# An antibody Fv against a YlxR domain-containing protein

The starting design is an antibody Fv whose heavy and light chains both rest on a YlxR domain-containing protein from unclassified Chloroflexota. The target sequence may be one domain of that protein.

Target: MRSLPQRTCVACRTARSKRELVRVVRSPTGELSVDLRGKAPGRGAYLDPDAGCLERGLAEGVLARALEIDIDGVTADRLRGELAAAAKERRPSA

Starting design: VH: QVQLVQSGGGLVKPGGSLRLSCAASGFIIRLAQMSWIRQAPGKGLEWVSDIEPLEGNKEYADFVKGRLTISRDNVKNSMYLHMNSLRVEDTAVYYCARWRFGWEVWGQGTLVTVSA VL: EIVMTQSPGTLSLSPGETATLSCRASQMILRYGLAWYQQRRGQAPRLLIYGASKRATDTPDRFRGSGSGTDFILTISRLEPEDFAVYYCQYDEDKTSTFGQGTKLEIK

Predicted starting complex, target first:
Amino acid sequence: MRSLPQRTCVACRTARSKRELVRVVRSPTGELSVDLRGKAPGRGAYLDPDAGCLERGLAEGVLARALEIDIDGVTADRLRGELAAAAKERRPSA
Amino acid sequence: QVQLVQSGGGLVKPGGSLRLSCAASGFIIRLAQMSWIRQAPGKGLEWVSDIEPLEGNKEYADFVKGRLTISRDNVKNSMYLHMNSLRVEDTAVYYCARWRFGWEVWGQGTLVTVSA
Amino acid sequence: EIVMTQSPGTLSLSPGETATLSCRASQMILRYGLAWYQQRRGQAPRLLIYGASKRATDTPDRFRGSGSGTDFILTISRLEPEDFAVYYCQYDEDKTSTFGQGTKLEIK
Repeated sequence: MRSLPQRTCVACRTARSKRELVRVVRSPTGELSVDLRGKAPGRGAYLDPDAGCLERGLAEGVLARALEIDIDGVTADRLRGELAAAAKERRPSA
Repeated sequence: QVQLVQSGGGLVKPGGSLRLSCAASGFIIRLAQMSWIRQAPGKGLEWVSDIEPLEGNKEYADFVKGRLTISRDNVKNSMYLHMNSLRVEDTAVYYCARWRFGWEVWGQGTLVTVSA
Repeated sequence: EIVMTQSPGTLSLSPGETATLSCRASQMILRYGLAWYQQRRGQAPRLLIYGASKRATDTPDRFRGSGSGTDFILTISRLEPEDFAVYYCQYDEDKTSTFGQGTKLEIK
């Protein structure tokens, strides 16, 4: 029997299936990106694509803490766009 | 609706044991970070313990390590606080709570009185 | 270890007034971990503010959180009778959590 993998959102600390969450990864060279397939090497953190969780991940420093790296303004702006796009793919329109 | 219902408190002598229960409804307890918080009569709130979602990693305040232990029964959708070697200073109302951005959902509290 | 110190210990005001409650951390902390709770007599605590300034579900907009670094403020405008309670700040850090000692807001 196959069960769907589950992960915990770093912002709200609620577990969901991996497919319901968005992974952000710090590569071995320190680059940050959204990892839609979940296979990119490096340290990862998962976020619920809820607007509150996405905002806390970037604006409140939760991702920086979870990935153990500072996130500067330019990187945060880029990730904000990538996360917003990824959230649309994870959560269909109401 | 989301609800936490507590039971299991009472009067016990120093050195005694109790088990507090916290039954969750409206959500799956295995998927949430759960906590115990206590409040001695007339005093403030004091964090006791956490259990993390999924694998259930546990954390304890320094003052309670070794005497109070947290556990979770995912089948019964319940969390417990196992209390051993109780002392008079453990007298408090004990709350269970679910964490989401903060402790958003609280049980009603269970009084534990440790008295000779 | 981070210590959260609240002031004043007791604040006596009348309905309609504005309350200002302070919470000071012993060192710099992150806003996302800072929360405020209300506890009315005989009741469980209730989350009011999280992330230093975000209102929790059903928190009236007369409750406002602010501050950063080591100094945080809860402001309660136009006090209602049900607002007279004890207020706790709390910081949630990685494997631990700490409450302030509380501020009692009592009716004058």

Numbering runs sequentially along each chain, not by an antibody convention. Binder residues are marked heavy or light, and unmarked residues are the target's.

Heavy Arg30, Leu31, Gln33 and Leu54 meet the strand residues Gln6, Arg7, Arg13 and Ala15. Heavy Trp99, Arg100 and Phe101 gather around Cys12. Light Tyr32 lies against the helical residues Arg56, Glu60, Val62 and Arg65, while light Lys54 pairs with Glu55 and light Asp92 with Arg13.

All structures and binding outcomes here are computed, and none is measured. Each mutant is built from the best design so far, the incumbent, and compared with it.

## The strand edge and the helical rim

What happens with heavy L31K/R100K?

Result: The ranking hardly moves, and the starting design remains the incumbent. Heavy Lys31 keeps the leucine's contact and backbone hydrogen bond with Ala15, and heavy Lys100 touches Cys12 as the arginine does. A bond between backbones needs no particular side chain, which may explain the tolerance at heavy 31.

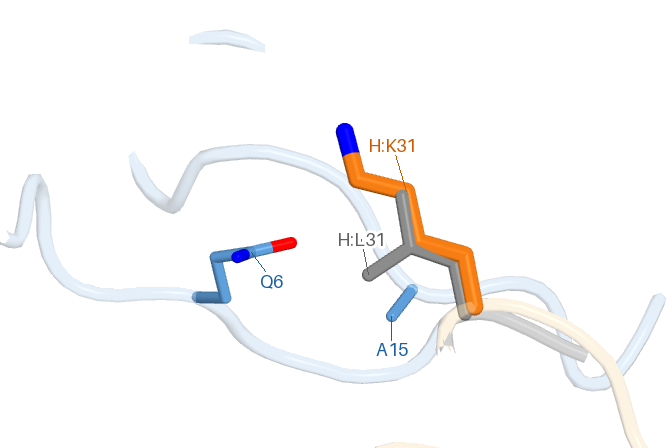
Heavy L31K near Gln6 and Ala15, with the old side chain gray, the new one orange and target residues blue. Dashes in these pictures mark polar contacts in a single prediction; some don't hold up in repeat predictions, and the text doesn't count them.

How does a branched alternative, heavy L31I, fare?

Result: It ranks about level and is not kept. Isoleucine preserves both interactions with Ala15 and also reaches Thr14, but the extra contact brings no evident gain.

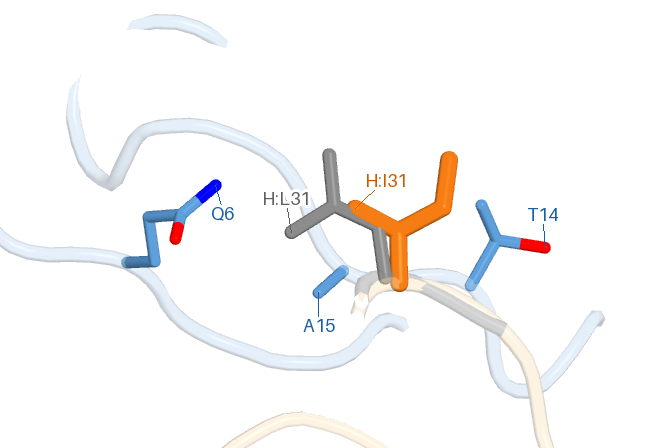
Heavy L31I with Gln6, Thr14 and Ala15.

What does light K54H do?

Result: The calculation has no clear preference, so the lysine stays. Its salt bridge with Glu55 gives way to a histidine hydrogen bond with Glu60. One polar link to this acidic rim can apparently replace another.

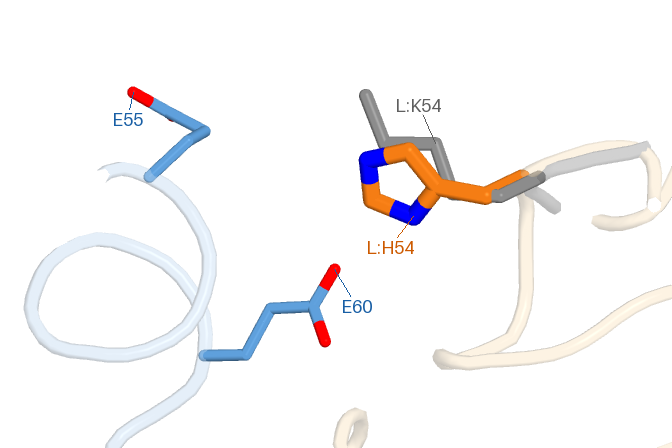
Light K54H beside Glu55 and Glu60.

## The Cys12 loop and its flanks

Where does heavy L54S/W99E rank?

Result: Far lower, and it is dropped. The mutant cannot be placed reliably on the target. In the incumbent, heavy Leu54 covers Gln6, Arg7 and Ala15, and heavy Trp99 lies against Cys12 and Arg13. Both edits remove nonpolar surface, so either could be responsible.

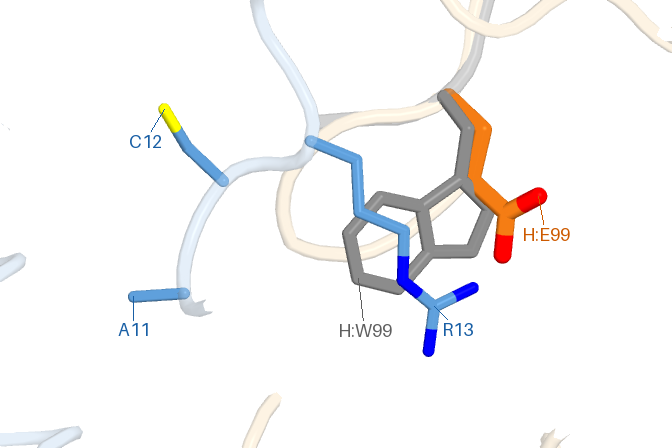
Heavy W99E overlaid on the incumbent's pose, with Ala11, Cys12 and Arg13.

What about heavy W99P with light Y32S?

Result: The pair is strongly disfavored and is discarded. Again the binding geometry is uncertain. Proline removes the heavy Trp99 ring and constrains the backbone, while serine is too short to span Arg56, Glu60, Val62 and Arg65 as light Tyr32 does. Their shares of the loss cannot be separated.

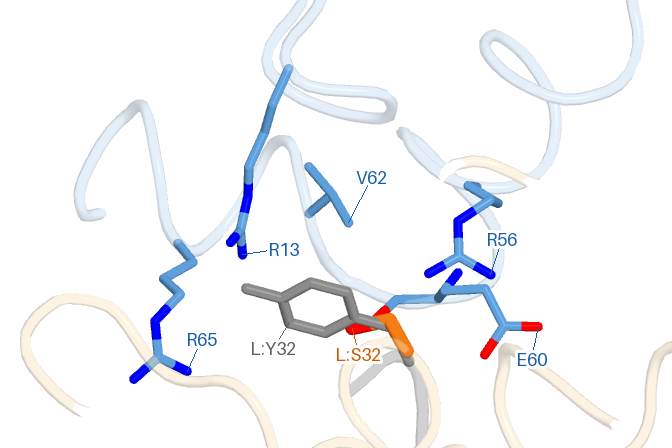
Light Y32S overlaid on the incumbent's pose, among Arg56, Glu60, Val62 and Arg65.

What follows from heavy L31E with light D94G?

Result: This mutant ranks better and becomes the incumbent. Heavy Glu31 keeps the same hold on Ala15, and light Gly94 only grazes Arg65, as the aspartate does. The new contact is next door, a backbone hydrogen bond between light Glu93 and Arg65. Glycine may let that loop adjust, or glutamate may suit this arginine-rich target, but neither edit is tested alone.

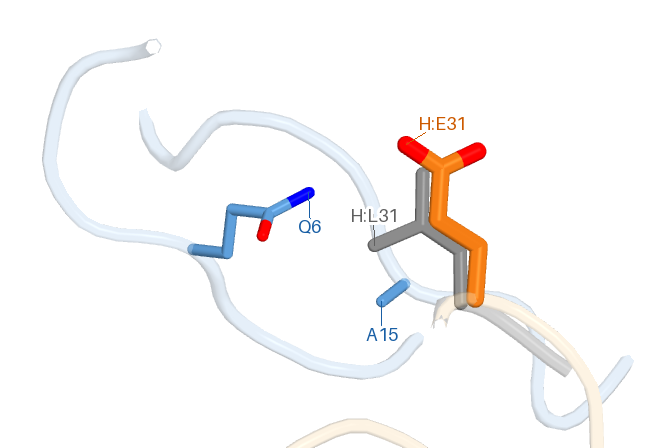
Heavy L31E near Gln6 and Ala15.

How does the calculation treat heavy F101T with light Y32E?

Result: It ranks them far worse, and the incumbent stands. No dependable pose emerges. Heavy Phe101 normally fits among Ala11, Cys12, Cys53 and Arg56, a space threonine is unlikely to fill. Glutamate at light 32 would swap a broad ring for a negative charge near Glu60. Either change could unsettle the complex.

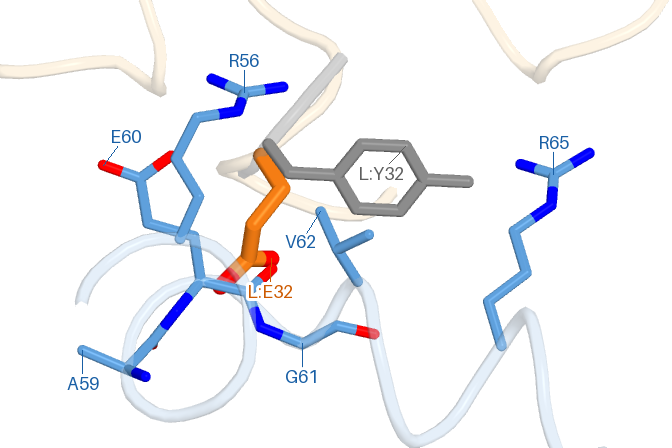
Light Y32E overlaid on the incumbent's pose, with Arg56, Glu60, Val62 and Arg65.

## The first loops and the Arg65 side

What is the effect of heavy A32H with light L30K?

Result: The pair is predicted to boost binding, and both edits carry forward. Heavy His32 brushes Thr14 as well as Arg13, which the alanine already skims. Light 30 has no lasting contact before or after. Elsewhere, light Tyr32 gains Gly61 and heavy Trp99 loses Cys12 in this model. These small shifts do not clearly explain the gain.

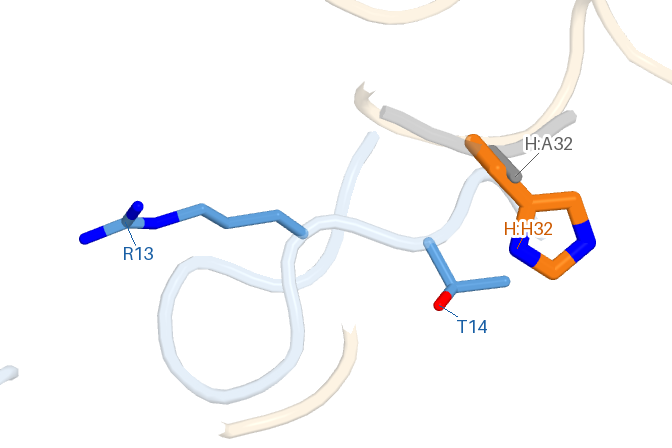
Heavy A32H beside Arg13 and Thr14.

Does shortening an acid, light E93D, change anything?

Result: The rank is essentially unchanged, and glutamate stays. The backbone hydrogen bond with Arg65 fades to a glancing contact, while light Lys54 settles against Glu55. That hydrogen bond seems dispensable here.

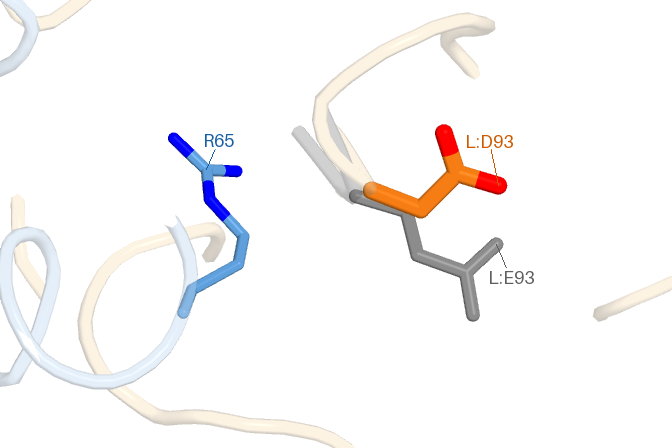
Light E93D next to Arg65.

And light G94W?

Result: Tryptophan ranks higher and gives a new incumbent. Glycine only skims Arg13 and Arg65, whereas the indole ring lies against both and against Val62. Light Glu93 now forms a salt bridge with Arg65, though its backbone bond and the light Tyr32 hydrogen bond to that arginine are lost. This single edit earns the credit, probably because a broad ring suits both valine and the flat groups and aliphatic stems of arginines.

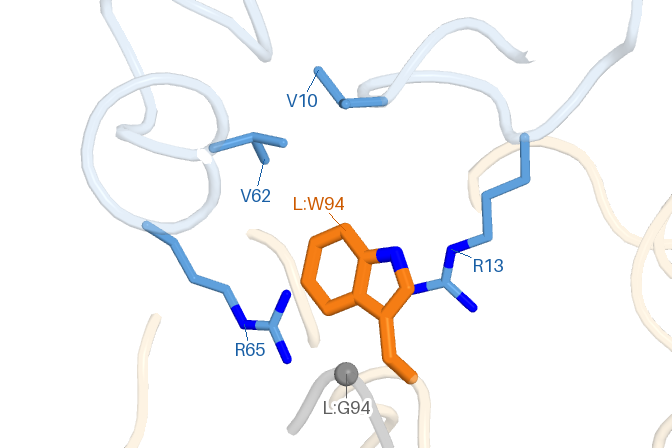
Light G94W among Val10, Arg13, Val62 and Arg65.

## The center and its surrounding loops

How does heavy P53I/F101P compare?

Result: It falls far down the ranking and is set aside. Its placement is unresolved. Heavy Pro53 sits lightly near Thr8, Arg13 and Ala15 and may shape its loop. Heavy Phe101 by now touches Gly52 too, and proline could hardly cover the same surface. The lost ring is a plausible cause, but it is not isolated.

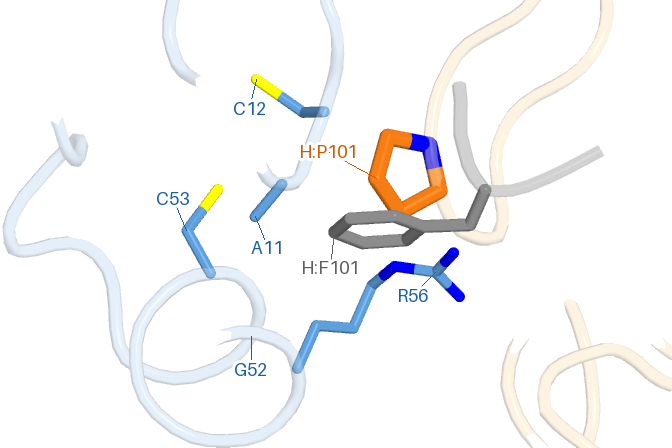
Heavy F101P overlaid on the incumbent's pose, with Ala11, Cys12, Gly52, Cys53 and Arg56.

What comes of light Y32H/W94E?

Result: The edits are predicted to diminish binding and are not kept. Light His32 retains Glu60, Val62 and the backbone bond with Arg56, but misses Gly61. Light Glu94 makes no lasting contact in place of the tryptophan's, and the light Glu93 salt bridge with Arg65 disappears. Nearby arginines do not guarantee an acid a partner.

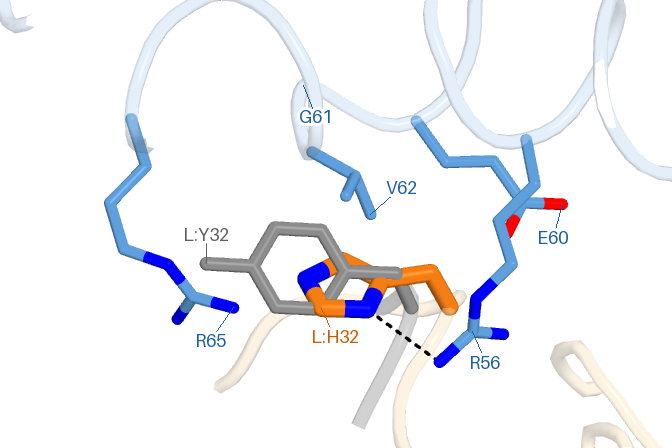
Light Y32H with Arg56, Glu60, Gly61, Val62 and Arg65.

Where does heavy E31D/W99I land?

Result: About even with the incumbent, which stays. Heavy Asp31 holds Ala15 as before. Heavy Ile99 keeps Arg13 but not Cys12, which the tryptophan touches in this comparison. Heavy Phe101 gains a backbone bond with Arg56, and light Lys54 reaches Glu60. Salt bridges from heavy Arg100 to Asp50 and from light Glu93 to Arg65 are lost. Heavy 99 thus seems able to use a nonpolar side chain that is not aromatic.

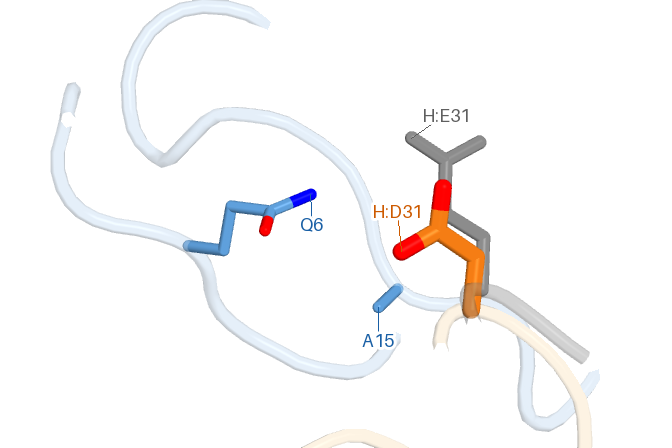
Heavy E31D near Gln6 and Ala15.

What does heavy P53S with light K54L bring?

Result: A worse rank, so neither is adopted. Heavy Ser53 gains a hydrogen bond with Thr8, while light Leu54 trades the Glu55 salt bridge for contact with Glu60. Unlike histidine, leucine offers these acids no polar partner. That may be the cost, or losing proline may loosen the heavy loop.

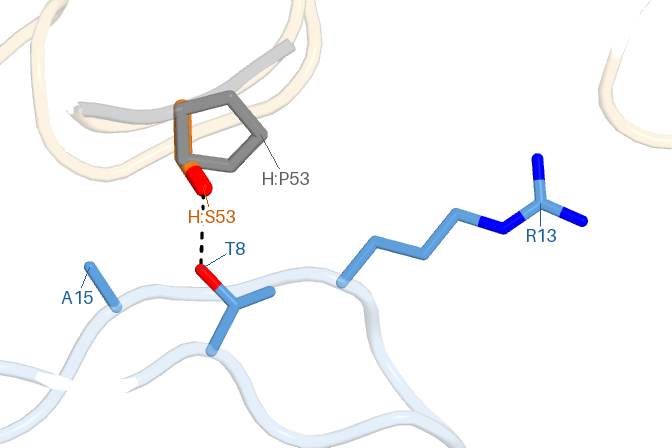
Heavy P53S with Thr8, Arg13 and Ala15.

## Around Arg13 and Arg56

What happens with light D92G alone?

Result: The calculation strongly disfavors it, and aspartate remains. Glycine gives up the salt bridge with Arg13, and light Trp94 loses Val62. The aspartate probably both balances the arginine's charge and helps position its own loop.

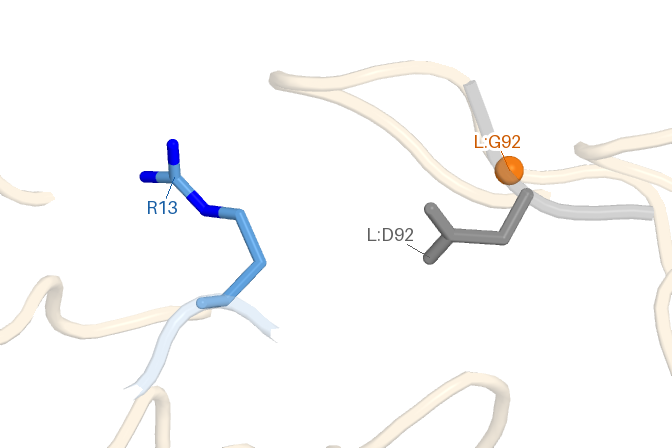
Light D92G beside Arg13.

How does heavy H32L/W99Q fare?

Result: It ranks much lower and goes no further. The model finds no trustworthy arrangement. In the incumbent, heavy His32 now rests against Thr14, and heavy Trp99 against Cys12 and Arg13. Polar glutamine may cover that surface poorly where isoleucine suffices, though the leucine could also be responsible.

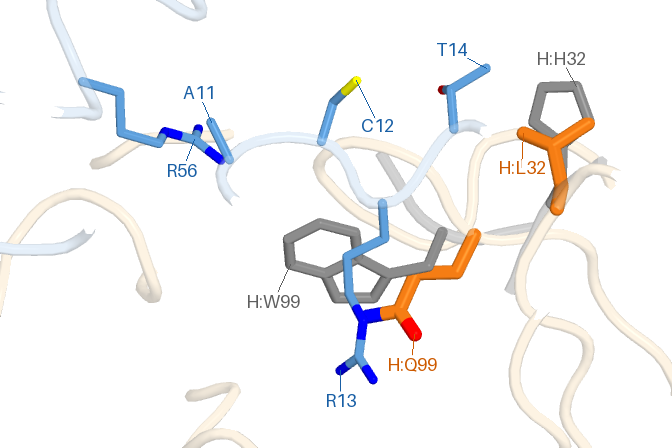
Heavy H32L/W99Q with Ala11, Cys12, Arg13, Thr14 and Arg56.

What about heavy F101G with light Y50A?

Result: Predicted binding drops sharply, and the incumbent holds. Heavy Gly101 only brushes Ala11, Cys12 and Arg56, abandoning Gly52 and Cys53. Light 50, a framework position, is marginal to the interface as either residue. Heavy Arg100 also loses its salt bridge, light Tyr32 its backbone bond with Arg56, and light Trp94 its Val62 contact. The emptied phenylalanine site is the likelier cause, although light Tyr50 may support neighboring loops.

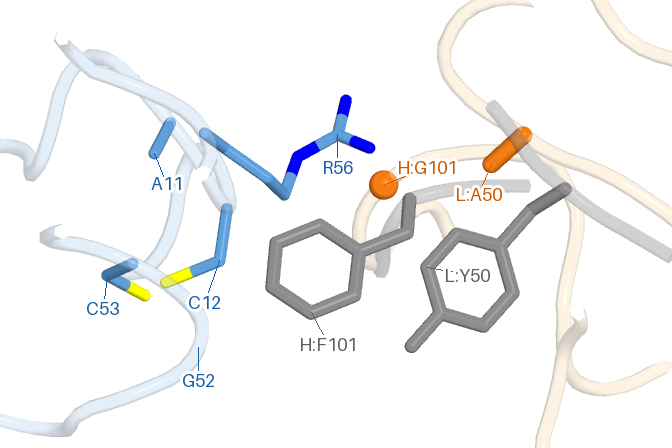
Heavy F101G and light Y50A, with Ala11, Cys12, Gly52, Cys53 and Arg56.

Where does heavy P53E with light G51R rank?

Result: Far below the incumbent, and it is not kept. No reliable pose is found. Both original residues touch the target only lightly, heavy Pro53 near Thr8, Arg13 and Ala15, and light Gly51 near Arg56 and Glu60. Long charged replacements might crowd these sites or distort the loops, but the contacts do not settle it.

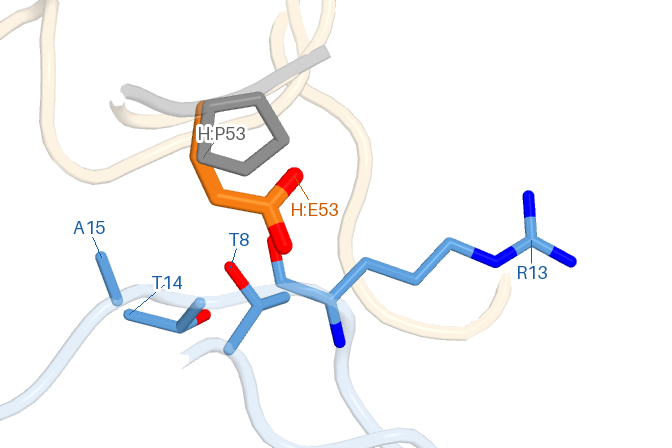
Heavy P53E overlaid on the incumbent's pose, with Thr8, Arg13, Thr14 and Ala15.

## What this target wants

The best design carries heavy L31E/A32H and light L30K/D94W, the last reached through glycine. It ranks far better than the start, and its predicted interface is confident.

Final design: VH: QVQLVQSGGGLVKPGGSLRLSCAASGFIIREHQMSWIRQAPGKGLEWVSDIEPLEGNKEYADFVKGRLTISRDNVKNSMYLHMNSLRVEDTAVYYCARWRFGWEVWGQGTLVTVSA VL: EIVMTQSPGTLSLSPGETATLSCRASQMIKRYGLAWYQQRRGQAPRLLIYGASKRATDTPDRFRGSGSGTDFILTISRLEPEDFAVYYCQYDEWKTSTFGQGTKLEIK

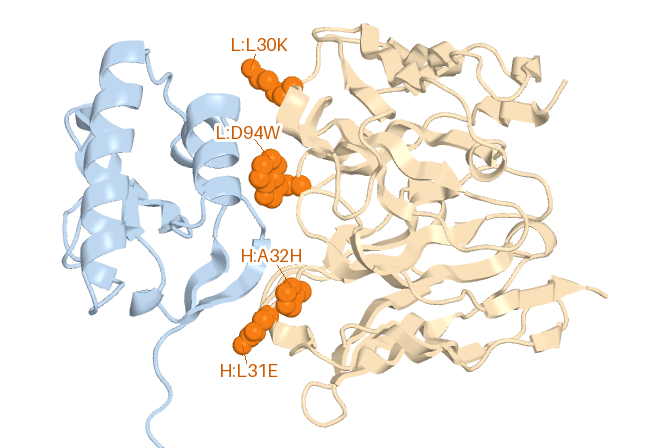
The final complex, target pale blue and binder pale orange, with side chains that differ from the start as orange spheres.

The predictions favor a binder that surrounds Arg13, with aspartate at light 92 for its charge, tryptophan at light 94 reaching on to Val62 and Arg65, and a bulky nonpolar residue at heavy 99. The two light positions have the clearest support, each from a single edit. Paired edits suggest keeping heavy Phe101 between the Cys12 loop and the helix, light Tyr32 across Glu60 to Val62, and heavy Leu54 against the strands.

The edges appear more permissive. Heavy 31 bonds to Ala15 through its backbone and accepts varied side chains, and light 54 accepts lysine or histidine facing the acidic rim.

The predictions disfavor removing the acid at light 92. More tentatively, they argue against shrinking the aromatic residues at heavy 101 and light 32, putting a polar residue or proline at heavy 99, and replacing heavy Pro53 or light Gly51.